Substitutions in a minibinder against Recombination protein 2

Target, Recombination protein 2 from Pasteurellaceae: MATLIVKNGRGILYDTGSAWQGGSMAELEILPYLQREGINLDKLILSHDDNDHSGGTKAILKNYPNVELISSSEKNYGESHRTFCIAGKEWEWQEIHFRILSPQKVVARADNPNSCVILLEDGKHRVLLTGDAETKNEQIFARTLGKINVLQVGHHGSKTSTGELLLSHTKPDLAIISSGRWNPWHFPHLSVMKRLKQHQSAVENTAVSGQIRVSFYHDKWKVSRQRTAFFPWYARPIGLSTE

Starting binder: MSEEERLQEKFYSLNQMEQSLFRAVGFVVDGLVSAEMYLRHAKGVYEYRKEVFREYAEYKKRERAKQ

Modelled complex:
Amino acid sequence: MATLIVKNGRGILYDTGSAWQGGSMAELEILPYLQREGINLDKLILSHDDNDHSGGTKAILKNYPNVELISSSEKNYGESHRTFCIAGKEWEWQEIHFRILSPQKVVARADNPNSCVILLEDGKHRVLLTGDAETKNEQIFARTLGKINVLQVGHHGSKTSTGELLLSHTKPDLAIISSGRWNPWHFPHLSVMKRLKQHQSAVENTAVSGQIRVSFYHDKWKVSRQRTAFFPWYARPIGLSTE
Amino acid sequence: MSEEERLQEKFYSLNQMEQSLFRAVGFVVDGLVSAEMYLRHAKGVYEYRKEVFREYAEYKKRERAKQ
Repeated sequence: MATLIVKNGRGILYDTGSAWQGGSMAELEILPYLQREGINLDKLILSHDDNDHSGGTKAILKNYPNVELISSSEKNYGESHRTFCIAGKEWEWQEIHFRILSPQKVVARADNPNSCVILLEDGKHRVLLTGDAETKNEQIFARTLGKINVLQVGHHGSKTSTGELLLSHTKPDLAIISSGRWNPWHFPHLSVMKRLKQHQSAVENTAVSGQIRVSFYHDKWKVSRQRTAFFPWYARPIGLSTE
Repeated sequence: MSEEERLQEKFYSLNQMEQSLFRAVGFVVDGLVSAEMYLRHAKGVYEYRKEVFREYAEYKKRERAKQ
């Protein structure tokens, strides 16, 4: 999972995707994308230390050695500049206000409950990035949030996240889920999907839509999808669905 | 984390890796990712896929044995 915030040719990266033997999502997709678009990376934020989110960190730091790393753990990635993700911290970046909602303290190694949860606000639009924060963590910050436009759905649409308290207080216009195209458990979980529908949230799943871009303008916003006209056969198992 | 939950995370990771290979084809064509780099990444994904499916098969055997 990775989210890129772009304005005026500058970027903040939230998570890096996974690494595996001989590769990483950062090397295969994130870095080539940044190069093609001419984006200069100002900050790297890690939601937590699980490989699915932090695995590309070393590759990012190699290419952006002076980037500010923001993390909720003391884990050393070889960074030259680090600050901690602790609730109550805030900053402005290109007139976008960032406010950290969780965790309450820094840990040696950050797991799902230690996810760096951040609210972004541009004065008219609000975006919530939750990493893999769980329903218990959501109780810490959900009551204070109010209406948001875009929710990044935690934990791939697992039932351990995206609870009633969060949705009832934030009522997101759009929920973005990063789930697999195929898995034996059929994520996103039906309970999460039902809860989102009950709160009238639109849902976009990256397994179906591919890369999702959300563009914010002065007084409006829109959603764009990278897979509108051409899908590979495995992305839509037409043969399997007709059996 | 339970065995089932750990496997769920592994399938999620595998699906992300496979989608990354698919999306990166354009970067290979455009010369931003070399063919050698792409094949190295693809080999890593292929090996991980074999591991995940083997682990899932063993999990299913254990679940059937509980019946």

Binding was never measured; every structure and effect described here is a computed prediction.

Q: Consider S20T+R23N in the binder's first helix. Does it raise, lower, or preserve predicted binding?

A: It raises it, and this mutant becomes the parent sequence, against which mutants are judged until one improves on it. T20 keeps the serine's hydrogen bond to target E29 and adds contact with target M25 and L28, plausibly through its extra methyl group. N23 replaces a salt bridge to target E29 with a hydrogen bond. Either substitution could supply the gain.

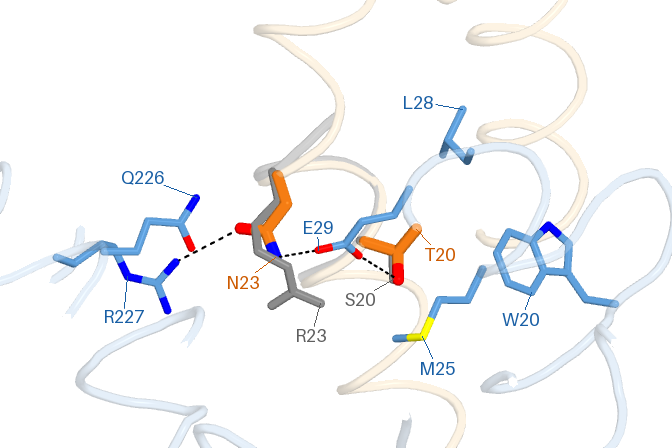
S20T+R23N near target M25, L28 and E29, with old side chains gray, new ones orange and target residues blue. These views use one predicted model apiece and draw its polar contacts as dashes; the discussion ignores those that don't recur across predictions.

Q: With F27P+R40S, is binding tightened or loosened?

A: Greatly loosened, by the look of the prediction. F27, in the first helix, lies across target E29, P32, Y33 and R36, whereas proline reaches only P32 and can distort a helix. In the second helix, S40 gives up most of the arginine's contact with target G22. The lost ring is a likely cause, though it is not isolated here.

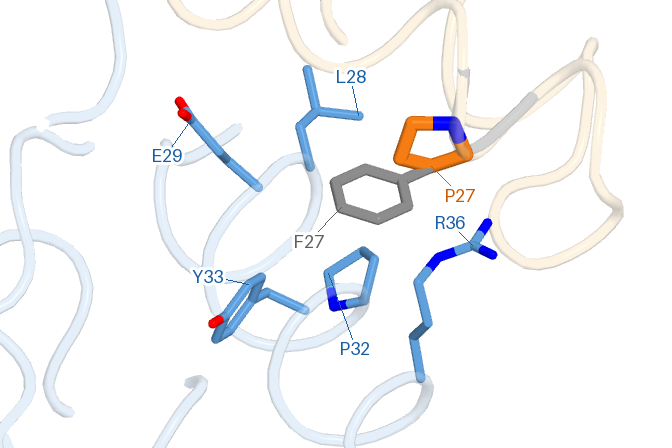
F27P beside target E29, P32, Y33 and R36.

Q: Is E4D+H41F worth synthesizing if my goal is tighter binding?

A: No, it is predicted to bind worse. D4 keeps the glutamate's hydrogen bond to target W185. In the second helix, F41 loses the histidine's hydrogen bonds to target W20 and S24 and its contact with target E27, while binder V45 slips off target W20. A bulkier ring may fit poorly here, though D4 could share the blame.

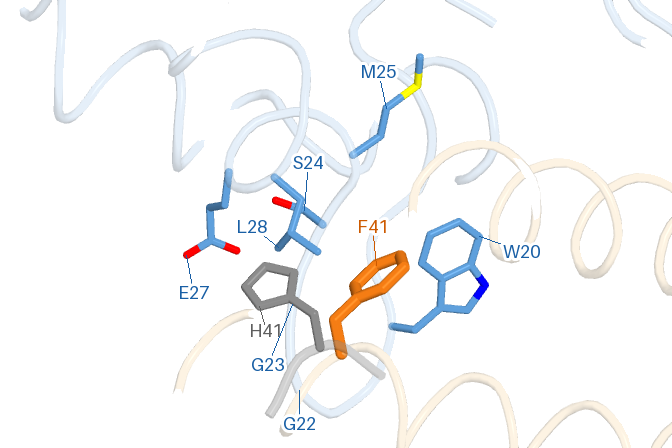
H41F beside target W20, G23, S24 and L28.

Q: Consider N15Y+G44N. Does it raise, lower, or preserve binding?

A: It lowers predicted binding. Y15 still touches target G180 but loses the asparagine's hydrogen bond to the backbone of target W182, and binder Q16 loses its bond to target S178. N44 gains a bond to the backbone of target Q21, which glycine only grazes. That apparently falls short of compensating.

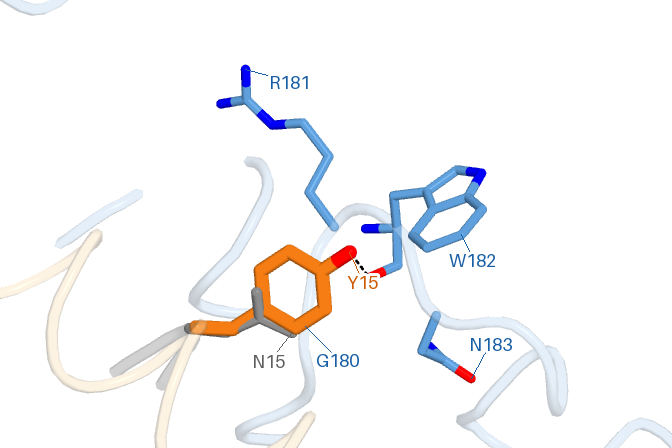
N15Y beside target G180 and W182.

Q: With F27A+M37T, is binding tightened or loosened?

A: Much loosened, in the model. A27 retains only target P32 from the broad patch that phenylalanine covers. T37, in the second helix, loses methionine's contact with target E27. Alanine suits helices, so missing contact surface is a likelier explanation than a distorted backbone, with both substitutions possibly contributing.

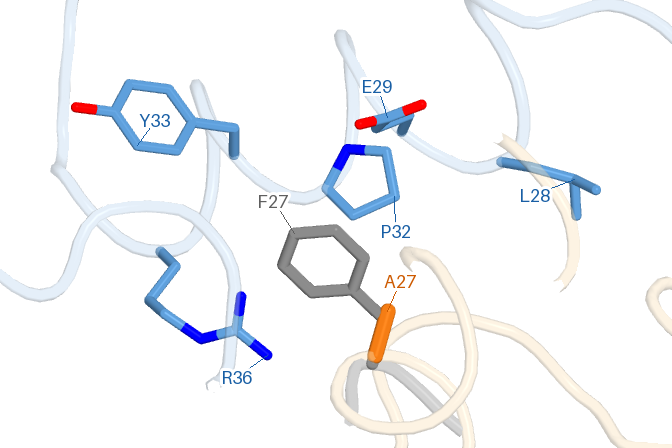
F27A beside target E29, P32, Y33 and R36.

Q: Is F11I+N23K worth synthesizing for tighter binding?

A: No, its predicted binding is weaker. I11 touches target W182, P184 and W185 just as phenylalanine does, and K23 trades a hydrogen bond for a salt bridge with target E29. Elsewhere, binder Y12 leaves target D52 and binder Q16 loses its bond to target S178. A flat ring may suit the tryptophans better, but the contacts do not settle the cause.

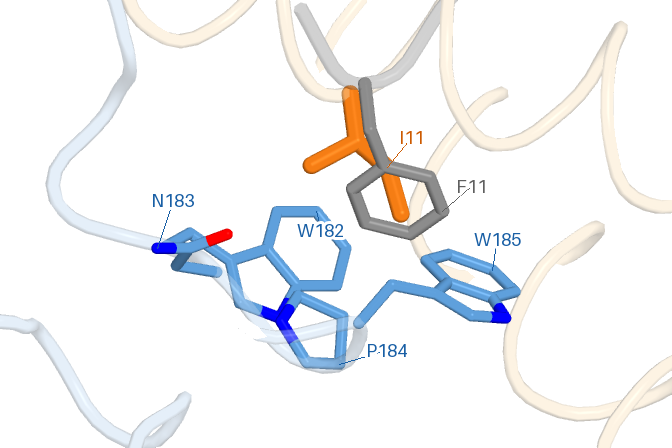
F11I beside target W182, P184 and W185.

Q: Consider M17L+Q19H. Does it raise, lower, or preserve binding?

A: It sharply lowers predicted binding. Both first-helix positions keep their partners: L17 rests against target W20, and H19 hydrogen-bonds to target R227. Binder H41 does lose its backbone bond to target W20, perhaps because branched leucine sits differently from flexible methionine. The contacts hardly explain so large a drop.

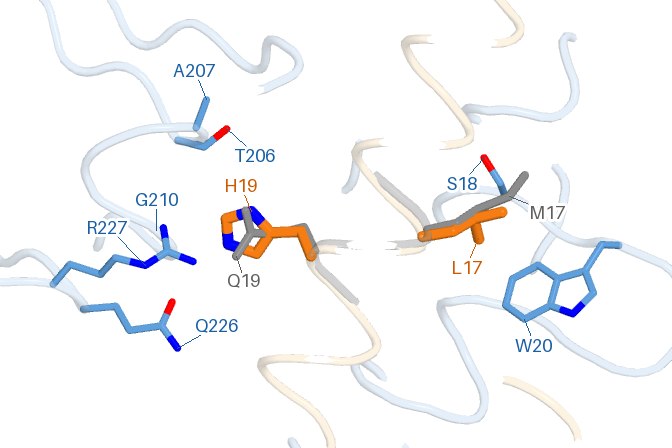
M17L+Q19H near target W20 and R227.

Q: With F22A, is binding tightened or loosened?

A: Seemingly neither, as the prediction is about level, and the parent sequence stays. F22, in the first helix, only brushes target R227, and A22 only brushes target Y234. A ring so lightly engaged probably has little to lose.

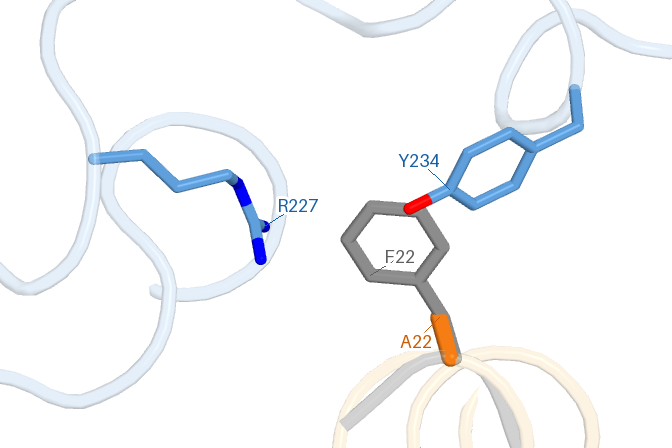
F22A near target R227 and Y234.

Q: Is A24M+M37L worth synthesizing for tighter binding?

A: No, the model expects it to bind worse. M24 meets target L28, as alanine already does, and L37 shifts from target E27 to L28. Farther away, binder E9 loses its hydrogen bonds to target H155 and H156, though it also escapes the like charge of target D52. Crowding around that leucine may shift the binder.

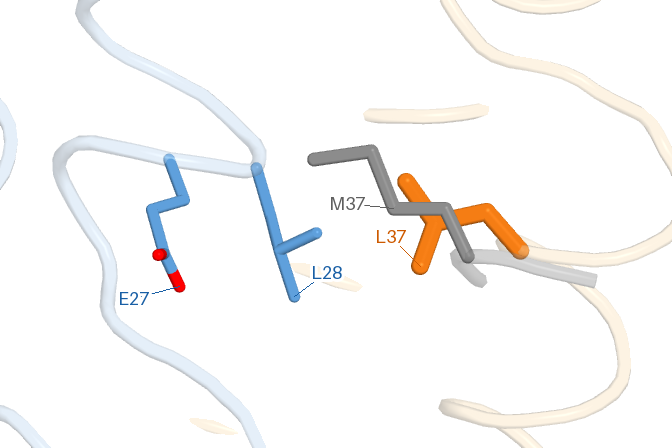
M37L beside target E27 and L28.

Q: Consider N15R+Y38R. Does it raise, lower, or preserve binding?

A: It lowers predicted binding. R15 keeps the bond to the backbone of target W182 and adds one to that of target R181. Position 38, in the second helix, only skims target L28 before and after. The contacts do not explain the loss; placing arginine beside target R181, or removing a tyrosine that may support the binder's fold, could be costly.

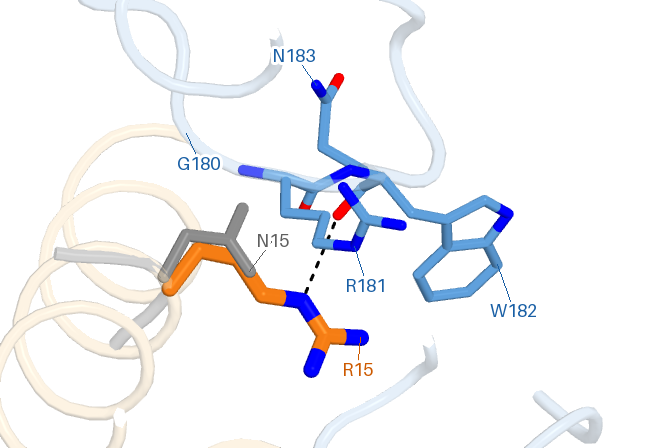
N15R beside target G180, R181 and W182.

Q: With M37F, is binding tightened or loosened?

A: Loosened, according to the prediction. F37 keeps methionine's contact with target E27 and adds target L28, while binder L32 loses touch with target Q35. The added contact does not pay, which suggests that a rigid ring is harder to accommodate here than a flexible chain.

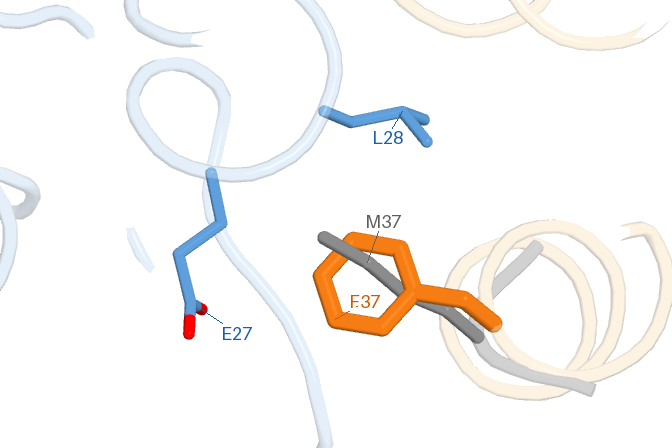
M37F beside target E27 and L28.

Q: Is M17Q+G44N worth synthesizing for tighter binding?

A: No, weaker binding is predicted. Q17 still meets target W20, but with a polar side chain, and N44 again bonds to the backbone of target Q21. Binder H41 loses its bonds to target W20 and S24, and binder V45 leaves W20. The fit around this tryptophan seems disturbed, by either substitution or both.

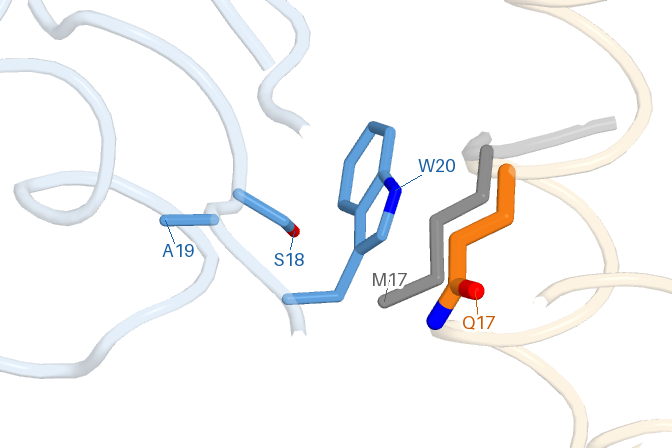
M17Q beside target W20.

Q: Consider E18K+F27E. Does it raise, lower, or preserve binding?

A: It lowers predicted binding by a wide margin. Position 18 has no lasting target contact with either side chain. E27 on the binder forms a salt bridge with target R36 and touches target P32, but abandons target E29 and Y33. A charge pair seems a poor replacement for the ring, although K18 could matter indirectly.

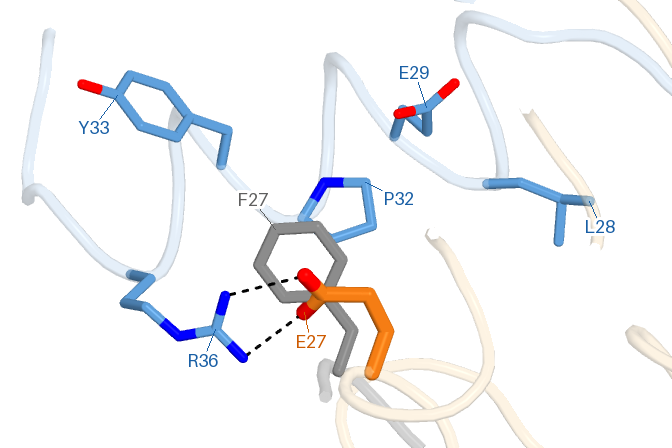
F27E beside target E29, P32, Y33 and R36.

Q: With L32Q, is binding tightened or loosened?

A: Loosened, by the look of the model. L32 sits in the loop between the binder's helices, against target Q35 and R36, and glutamine keeps only R36. Leucine probably suits the nonpolar stems of these long side chains better than an amide does.

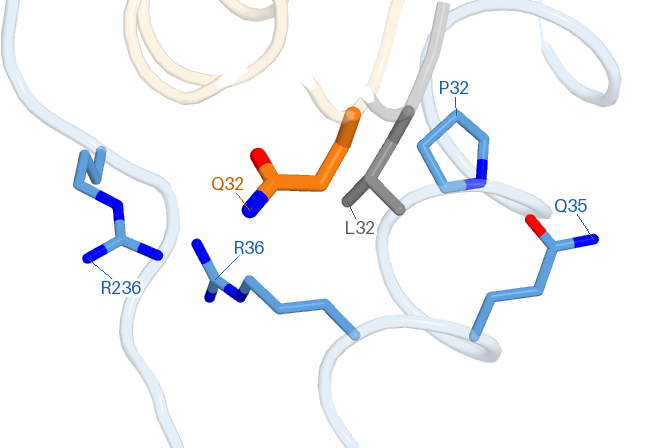
L32Q beside target Q35 and R36.

Q: Is H41A worth synthesizing for tighter binding?

A: Yes, it is predicted to bind better, and it becomes the parent sequence. A41 gives up histidine's contacts with target G23, S24 and E27. It keeps target W20 and L28, including the backbone bond to W20, and gains a backbone-to-backbone bond with target G22. Binder S13 also gains a bond to target D52. A small side chain may let the helix settle against the target loop, which would also fit the poorer result with F41.

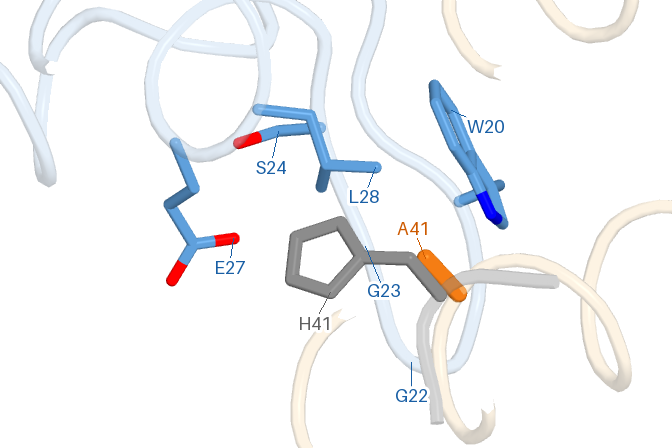
H41A beside target W20, G22 and L28.

Q: Consider F27Y. Does it raise, lower, or preserve binding?

A: It roughly preserves predicted binding, and the parent sequence keeps F27. Tyrosine covers the same target residues, E29, P32, Y33 and R36. The ring appears to be what matters, and the hydroxyl adds no evident benefit.

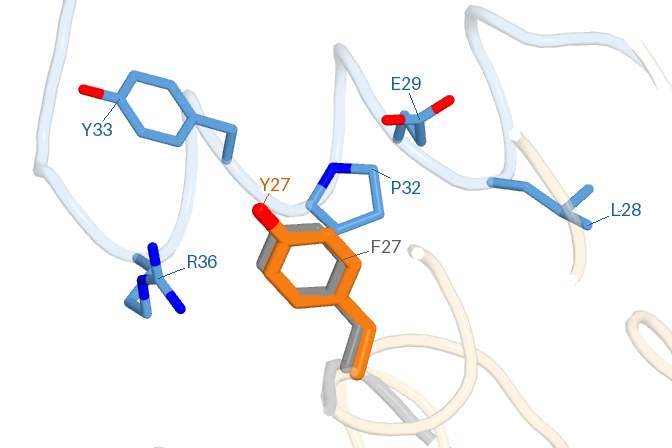
F27Y beside target E29, P32, Y33 and R36.

Q: With M37F, now alongside A41, is binding tightened or loosened?

A: Loosened again, in the prediction. Methionine here only grazes target G22 and E27, while F37 presses against target G23, E27 and L28. Binder A41 loses its side-chain contact with target W20 and its backbone bond to target G22. The ring may obstruct the close approach that alanine allows.

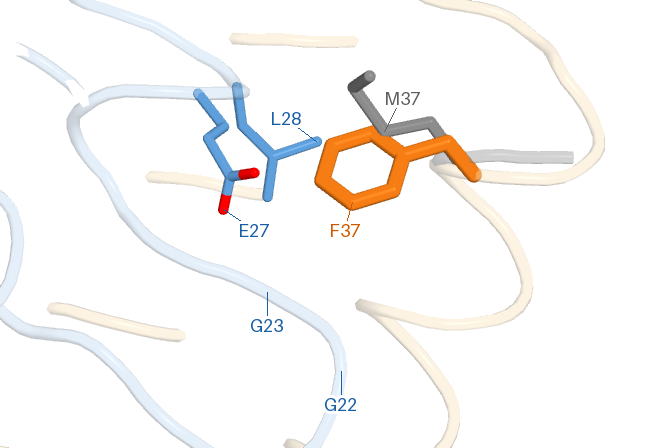
M37F beside target G22, G23, E27 and L28.

The best design carries S20T+R23N+H41A and is predicted to bind far better than the starting binder, with a confidently modelled interface.

Final binder: MSEEERLQEKFYSLNQMEQTLFNAVGFVVDGLVSAEMYLRAAKGVYEYRKEVFREYAEYKKRERAKQ

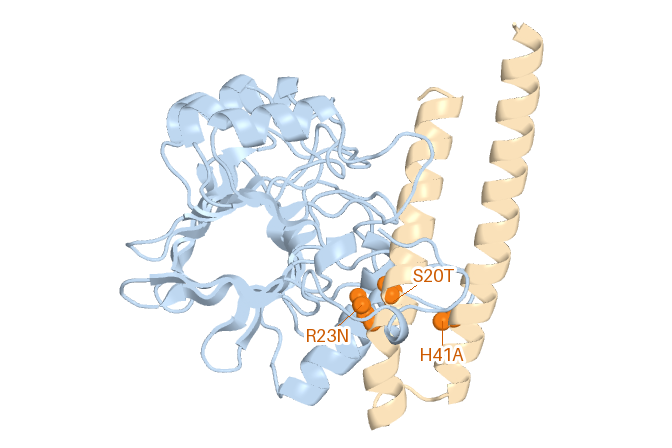
The final complex, with the target pale blue, the binder pale orange and the side chains that differ from the start as orange spheres.

Against this target, the predictions favor an aromatic ring at binder position 27, spanning target E29, P32, Y33 and R36, with leucine at binder position 32 alongside. They favor alanine at binder position 41, close to target W20 and G22, and the binder pair T20 and N23, hydrogen-bonded to target E29. Methionine is the best-supported choice at binder positions 17 and 37. Binder F11 and N15 are worth keeping against target G180 to W185, although their replacements all came with a second substitution. Binder E4, L7, Q8 and Y56 also meet target W185, and binder E9 and Y12 bond to target H156, but their individual worth is unresolved. Binder position 22 tolerates alanine in the one background tried.

The predictions argue against removing the ring at binder position 27, placing phenylalanine at 37 or probably 41, and putting glutamine at 32. They also caution against counting on an extra salt bridge or hydrogen bond, since several mutants gain one and still fare worse.